Client: A tryptophan stands out on one helix of this site, in the HTH luxR-type domain-containing protein from Pantoea. I have a 63-residue minibinder for it.

Target: MLNIFTMDSDRWITESLRLYFSGQMISCLTLTSPDDPIPTGRGRNVVISELHFASKNLEETLRSLLLMQLKTPGVELVILTDISDEAVLNYVARHLKKALILSKKCPLATLVSAVLTPENVAAVAVPHGNADVLTEREFTLLRWLAGPRRMTEIGHALHLSNKTISHYKNTISRKLGCKNHMDFYHRLTSYGF

Starting binder: MKLTEEQLKELEKRLEEYIKENPDTVTPQSLLNEIIPFAEQLDIDAFVSLMKVVFEAFNKELK

In silico complex, binder last:
């Protein structure tokens, strides 16, 4: 018995997957939020989730998914995401250690294999490279750096110098591979900040 | 893989023909079933774009 639960703000994603799995005689229910209780059934229960939602940024979503794993022992988690930034995905992989992480640019057959026979699927390749993981501090700063506040305001709120905030911004920008300040802001917006 | 403009138009045409031949029984599910092997080869984003075409073809023929 296999029960699939999909969570994505893009209703075309959830409806398309529901129709596909229903045609395979596999239960597939759409959930609106990673905070909702998972109505688990007998057998395997697999959650397919994005990392950000219309009302929930990356940081909030990661927190909700961690809590979901704690409240629902034995649930399997597959991340299906439009985020491609290695430093972010490596951070997520460290925190969601049992999750499979897949790109929305992977073939549908790869997602199907990840759900049906996870032992046969190569995880989303997480590059082995230098400085390609956000630190805890760098990750928690994302919501501050995405907002309209100036570095002086952020520094005052966090009790950090402007020089220290600027250093964090430059380090994060480099780890994300941003080309300029506009790219940095758009990148953070793409995570739901 | 992604769909080209030519591939999308060809699939839309095939789906419209299927609907005309099966007007009383067609569902979005039966349309998807016609193309499942092709759909499984698509990137997820391309698959979703194809499903939008499937739903449009279905709704167009119901009018």
């Amino acid at each position: 018995m296999l029960n699939i639960f999909t969570m994505d703000s893009d209703r075309w994603i959830t409806e398309s997957l529901r129709l596909y799995f229903s045609g395979q005689m596999i239960s597939c229910l759409t959930l609106t939020s990673p905070d909702d209780p998972i109505p688990t059934g007998r057998g395997r229960n697999v959650v397919i989730s994005e990392l950000h939602f219309a009302s929930k940024n990356l940081e909030e979503t990661l927190r909700s998914l961690l809590l979901m794993q704690l409240k629902t022992p034995g649930v399997e988690l597959v991340i299906l995401t439009d985020i491609s930034d290695e430093a972010v995905l490596n951070y997520v992989a460290r925190h969601l250690k049992k999750a499979l992480i897949l790109s929305k640019k992977c073939p549908l057959a790869t997602l199907v294999s990840a759900v049906l026979t996870p032992e046969n699927v190569a995880a989303v390749a997480v590059p082995h490279g230098n400085a390609d993981v956000l630190t805890e501090r760098e990750f928690t700063l994302l919501r501050w750096l995405a907002g309209p506040r100036r570095m002086t305001e952020i520094g005052h709120a966090l009790h950090l110098s402007n020089k220290t905030i600027s250093h964090y911004k430059n380090t994060i920008s480099r780890k994300l591979g941003c080309k300029n300040h506009m790219d940095f802001y758009h990148r953070l917006t793409s995570y739901g900040f | 893989m992604k769909l080209t403009e030519e591939q999308l138009k060809e699939l839309e045409k095939r789906l419209e023909e299927y609907i005309k031949e099966n007007p009383d029984t067609v569902t979005p599910q039966s349309l998807l079933n016609e193309i499942i092997p092709f759909a499984e080869q698509l990137d997820i984003d391309a698959f979703v774009s194809l499903m939008k075409v499937v739903f449009e073809a279905f709704n167009k023929e119901l009018k």

Consultant: That is the target's Trp12. The site runs along its helix and across to a loop spanning Lys104 to Pro107. Every structure and outcome here is computed, not measured. Each step mutates the working design, meaning the best binder so far.

Client: How does binding shift, if at all, with Asp45→Tyr?

Consultant: It isn't predicted to shift, so we keep Asp45. Tyrosine gives up a salt bridge to the target's Lys105 and a backbone hydrogen bond to Lys104, but lies against both lysines, which may compensate.

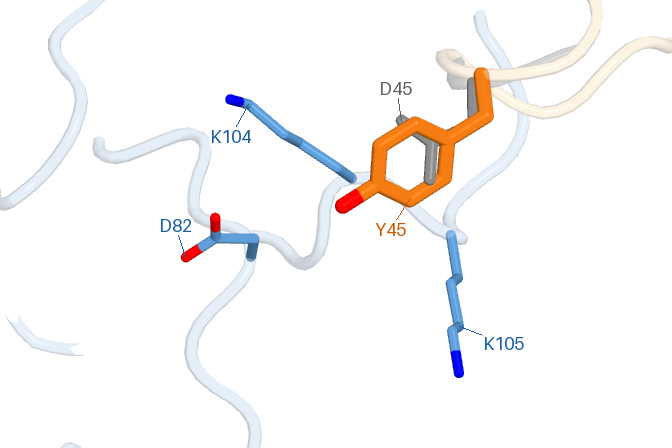
Asp45→Tyr near the target's Asp82, Lys104 and Lys105, with the old side chain gray, the new one orange and target residues blue. In every panel, a dashed line is a polar contact in that particular model; the text counts only contacts that most of the models share.

Client: What is Asp43→His + Phe55→Arg likely to do?

Consultant: Likely diminish binding. His43 extends its contact from the target's Lys105 to Cys106 and Pro107, and Arg55 still meets Trp12. However, the binder's Asp45 stops resting against Lys104. Arginine may be a poorer partner for tryptophan here, though either mutation could be responsible.

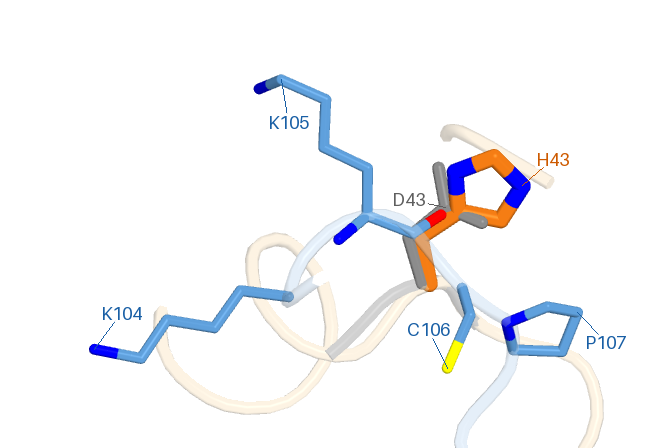
Asp43→His beside the target's Lys104 to Pro107.

Client: Does Glu40→Val + Asp43→Tyr + Ile44→Val + Lys52→Tyr disrupt association?

Consultant: Yes, severely in the prediction, with no reliable placement left. Ile44 normally nestles among the target's Leu80, Leu108 and Leu111, which valine may underfill. Valine also cannot make Glu40's hydrogen bond to the target's Tyr20.

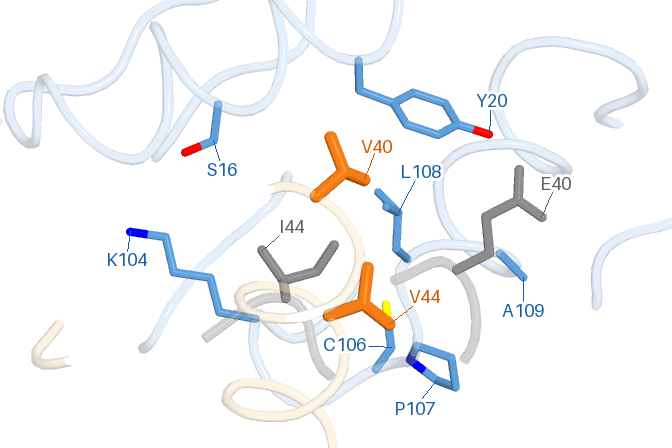
Ile44→Val and Glu40→Val laid onto the earlier design's pose, near the target's Tyr20 and Leu108.

Client: Say what Leu42→Ser + Phe47→Thr does to the interaction.

Consultant: It is predicted to loosen it greatly, leaving the binder's position uncertain. Phe47 covers the target's Ser16 and Leu108, and small, polar threonine probably cannot replace that ring. Leu42 bonds to Leu108 through its backbone, so serine's effect is less clear.

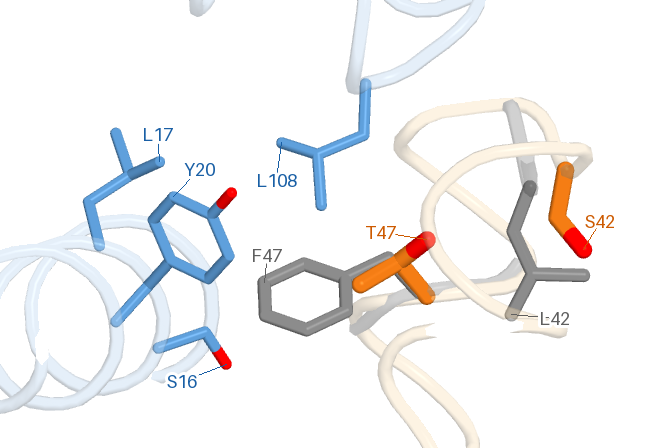
Leu42→Ser and Phe47→Thr near the target's Ser16, Tyr20 and Leu108.

Client: Which way does binding move with Lys2→Arg + Leu32→Phe + Glu40→Ala + Leu42→Glu?

Consultant: Sharply downward, as modelled. Ala40 loses the bonds to the target's Tyr20 and Ala109, a plausible cost. Phe32 and Glu42 keep their predecessors' contacts, while Arg2 no longer sits near the like charge of the target's Lys105.

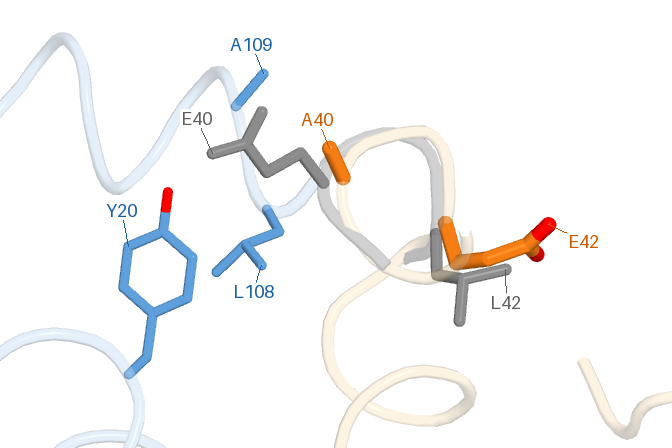
Glu40→Ala and Leu42→Glu beside the target's Tyr20, Leu108 and Ala109.

Client: What should I expect from Gln29→Trp + Val48→Ile + Met51→Ala + Phe55→Asp?

Consultant: Much weaker predicted binding, with no dependable docking. Gln29's hydrogen bond to the backbone of the target's Leu19 is at risk. Alanine and aspartate also remove nonpolar bulk that covered the target's Ser16, Leu19 and Trp12.

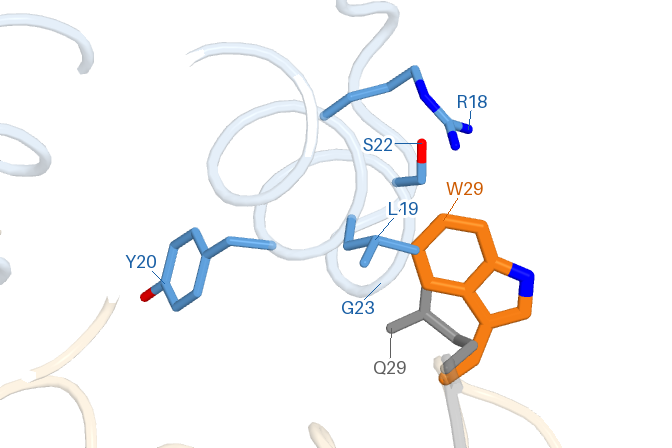
Gln29→Trp near the target's Leu19 and Gly23.

Client: Is association disrupted by Ala39→Leu + Glu40→Phe + Asp43→Val + Val48→Leu?

Consultant: Yes, the predicted loss is large and the complex poorly defined. Ala39 only grazes the target's Leu108, while Val48 fits against Trp12 and Ile13. Bulkier replacements might crowd these spots, so adding hydrophobic surface is no guarantee.

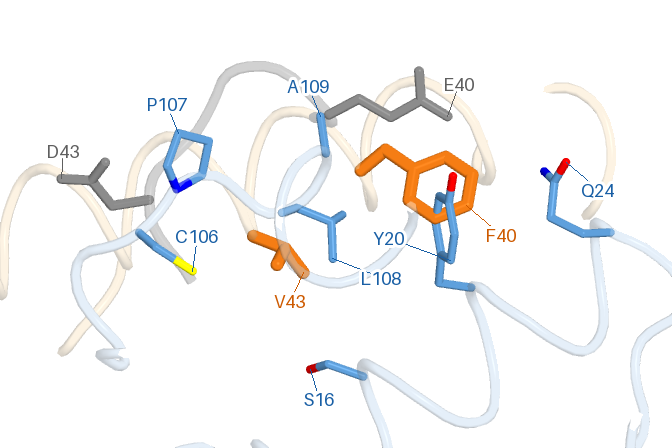
Glu40→Phe and Asp43→Val laid onto the earlier design's pose, near the target's Tyr20, Pro107 and Leu108.

Client: Tell me how Gln29→Asn + Glu40→Arg + Gln41→Leu + Asp45→Thr affects the interaction.

Consultant: It is expected to loosen it. Arg40 hydrogen-bonds to the target's Tyr20 and Gln24, but the shorter Asn29 loses its bond to Leu19, and Thr45 forfeits the Lys105 salt bridge. Leu41 has no lasting contact. The losses may outweigh the gain.

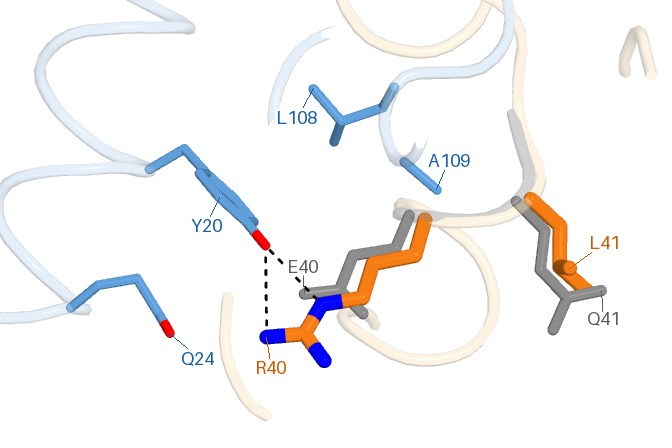
Glu40→Arg and Gln41→Leu near the target's Tyr20, Gln24 and Ala109.

Client: Does binding shift with Val48→Phe + Met51→Phe?

Consultant: It shifts far downward in the prediction, and no trustworthy arrangement emerges. The original side chains lie against the target's helix, at Trp12, Ile13, Ser16 and Leu19. Two rigid rings may be too bulky there.

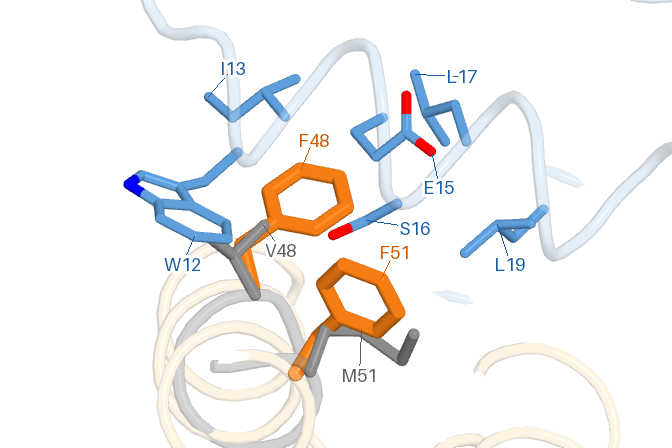
Val48→Phe and Met51→Phe along the target's helix from Trp12 to Leu19.

Client: What is Pro28→Val + Phe47→Ile likely to do?

Consultant: Likely diminish binding greatly, with the placement again unresolved. Isoleucine is hydrophobic but lacks phenylalanine's flat reach between the target's Ser16 and Leu108. Pro28 merely brushes the target's Leu19, though replacing it could alter the start of the binder's second helix.

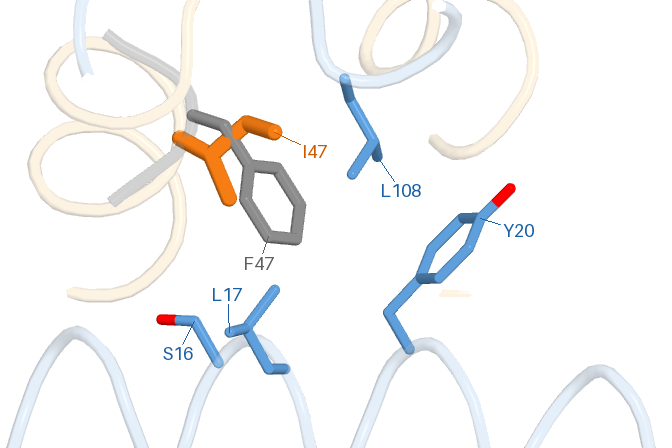
Phe47→Ile among the target's Ser16, Leu17, Tyr20 and Leu108.

Client: Does Glu40→Gly + Leu42→Gly + Val53→Lys + Val54→Ile disrupt association?

Consultant: Yes, association is predicted to suffer. Gly40 loses the target's Tyr20, and the binder's Ile44 and Asp45 lose their backbone bonds to Lys104. The glycines may make this stretch too flexible. Positions 53 and 54 stay off the interface.

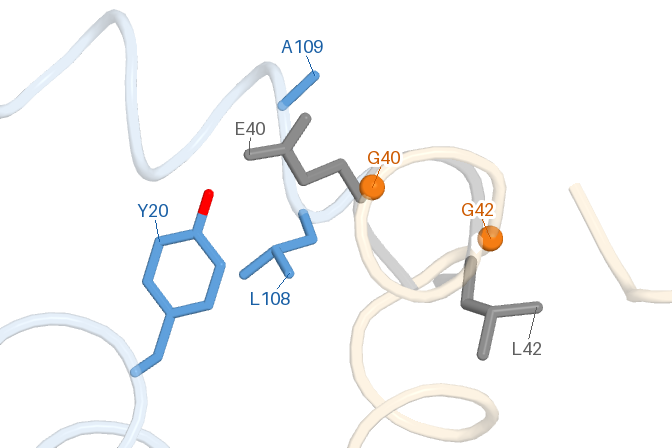
Glu40→Gly and Leu42→Gly beside the target's Tyr20, Leu108 and Ala109.

Client: Say what Met51→Thr + Phe55→Tyr does to the interaction.

Consultant: It is predicted to tighten it, and this becomes the working design. Thr51 trades contact with the target's Leu19 for Trp12 and hydrogen-bonds to Ser16. Tyr55 keeps a ring against Trp12, reaches Leu19 and hydrogen-bonds to Glu15. Both new hydroxyls find partners, which may outweigh backbone bonds lost at the target's Ala109 and Lys104. Neither mutation can take sole credit.

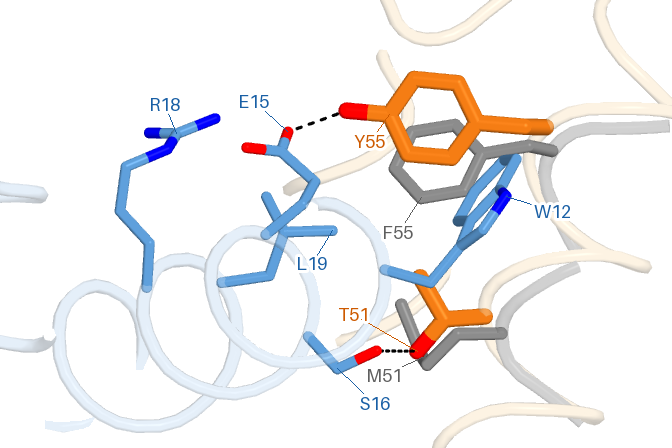
Phe55→Tyr and Met51→Thr near the target's Trp12, Glu15, Ser16 and Leu19.

Client: How does binding shift with Met1→Ile + Leu32→Tyr + Ile36→Leu + Ala39→Gln?

Consultant: Downward, as computed. Tyr32 and Leu36 gain contact with the target's Tyr20, while Ile1 and Gln39 add little. Meanwhile the binder's Ile44 parts from Leu80, and Asp45 loses its backbone bond to Lys104. Gains on one side may unsettle the other.

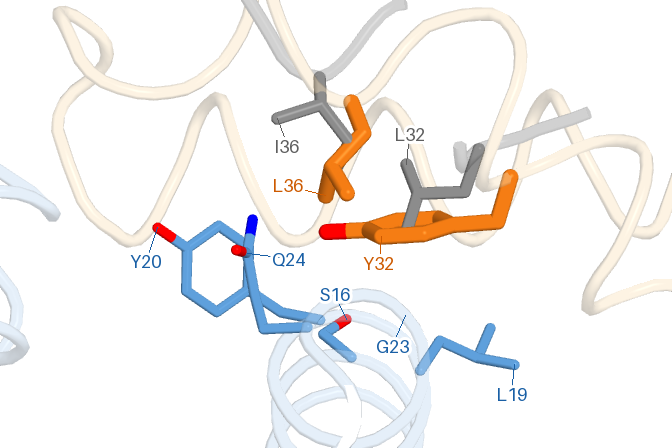
Leu32→Tyr and Ile36→Leu near the target's Leu19, Tyr20 and Gly23.

Client: What is the likely effect of Asn33→Met + Glu40→Leu + Val54→Ile + Lys63→Asn?

Consultant: Likely enhanced binding, so all four carry forward. Leu40 gives up the hydrogen bond to the target's Tyr20 but nestles among Tyr20, Leu108, Ala109 and Val112, and the backbone bond to Ala109 returns. That largely nonpolar patch plausibly suits leucine. Met33 also covers the target's Tyr20 and Gly23, and Asn63's backbone bonds to Arg11, so the credit can't be divided. Ile54 remains off the interface.

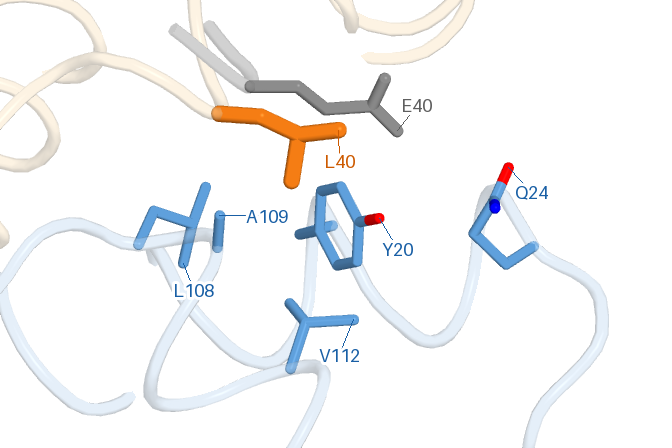
Glu40→Leu among the target's Tyr20, Leu108, Ala109 and Val112.

Client: Does Gln29→Glu + Met33→Ile + Phe47→Leu + Tyr55→Asp disrupt association?

Consultant: Yes, heavily in the prediction. Glu29 gains a salt bridge to the target's Arg18 but loses its hydrogen bond to Leu19. Ile33 and Leu47 no longer reach Tyr20. Asp55 loses the bond to the target's Glu15, which it may also repel.

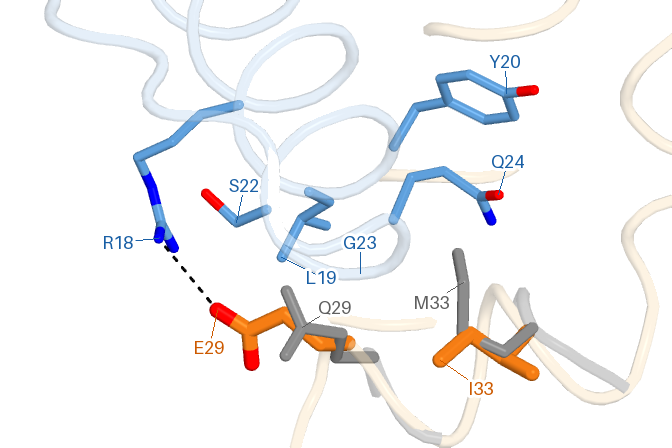
Gln29→Glu and Met33→Ile near the target's Arg18, Leu19, Tyr20 and Gly23.

Client: Tell me what Thr27→Ser does to the interaction.

Consultant: It is predicted to tighten it, and the working design takes Ser27. Neither side chain holds a contact with the target, and the binder's Met33 actually loses touch with Tyr20. The contacts don't explain this gain.

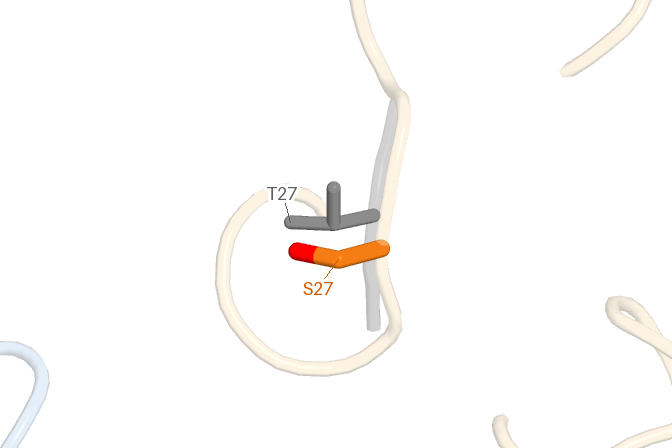
Thr27→Ser, with no target residue close enough to draw.

Client: Does binding shift with Lys60→Arg?

Consultant: No shift is predicted, so Lys60 stays. The swap preserves positive charge at a loop position where neither residue engages the target.

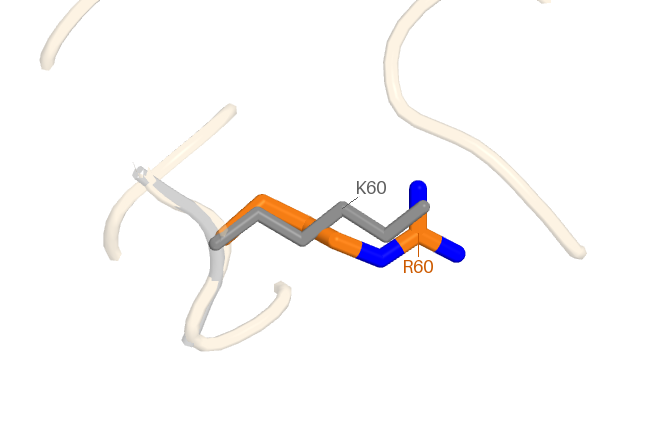
Lys60→Arg, with no target residue close enough to draw.

Client: Which design comes out best overall?

Consultant: The one combining Thr27→Ser + Asn33→Met + Glu40→Leu + Met51→Thr + Val54→Ile + Phe55→Tyr + Lys63→Asn. Its interface is confidently modelled, and it is predicted to bind far better than the start.

Final binder: MKLTEEQLKELEKRLEEYIKENPDTVSPQSLLMEIIPFALQLDIDAFVSLTKVIYEAFNKELN

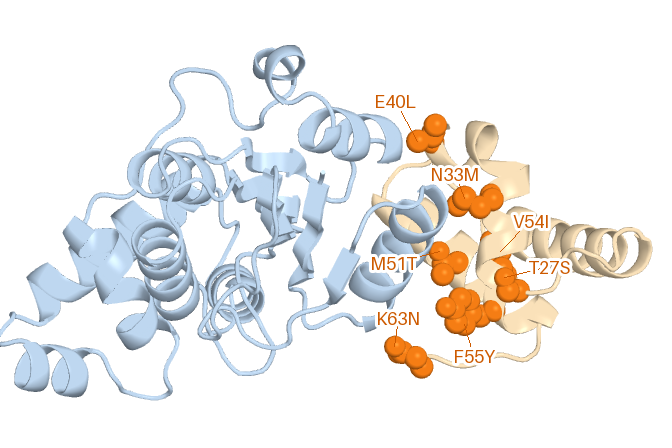
The final complex, target pale blue and binder pale orange, with side chains that differ from the start as orange spheres.

Client: What does this target want from a binder?

Consultant: The predictions favor a fitted nonpolar core with hydrogen bonds alongside. Binder Ile44 sits among the target's Leu80, Leu108 and Leu111, Phe47 spans Ser16, Tyr20 and Leu108, and Leu40 covers Tyr20 and Ala109. Backbone bonds from binder positions 40, 42, 44 and 45 fasten the target's loop and the helix after it.

Around the target's Trp12, they favor compact Val48 and Thr51 plus aromatic Tyr55, with hydroxyls bonding to the target's Ser16 and Glu15. Binder Gln29 supplies a hydrogen bond to the backbone of the target's Leu19, while Asp45's salt bridge appears replaceable.

They disfavor losing the ring at binder position 47, enlarging 48, putting charge at 55, or leaving 40 with little or no side chain. Those mutations all come in combinations, so each warning is an inference.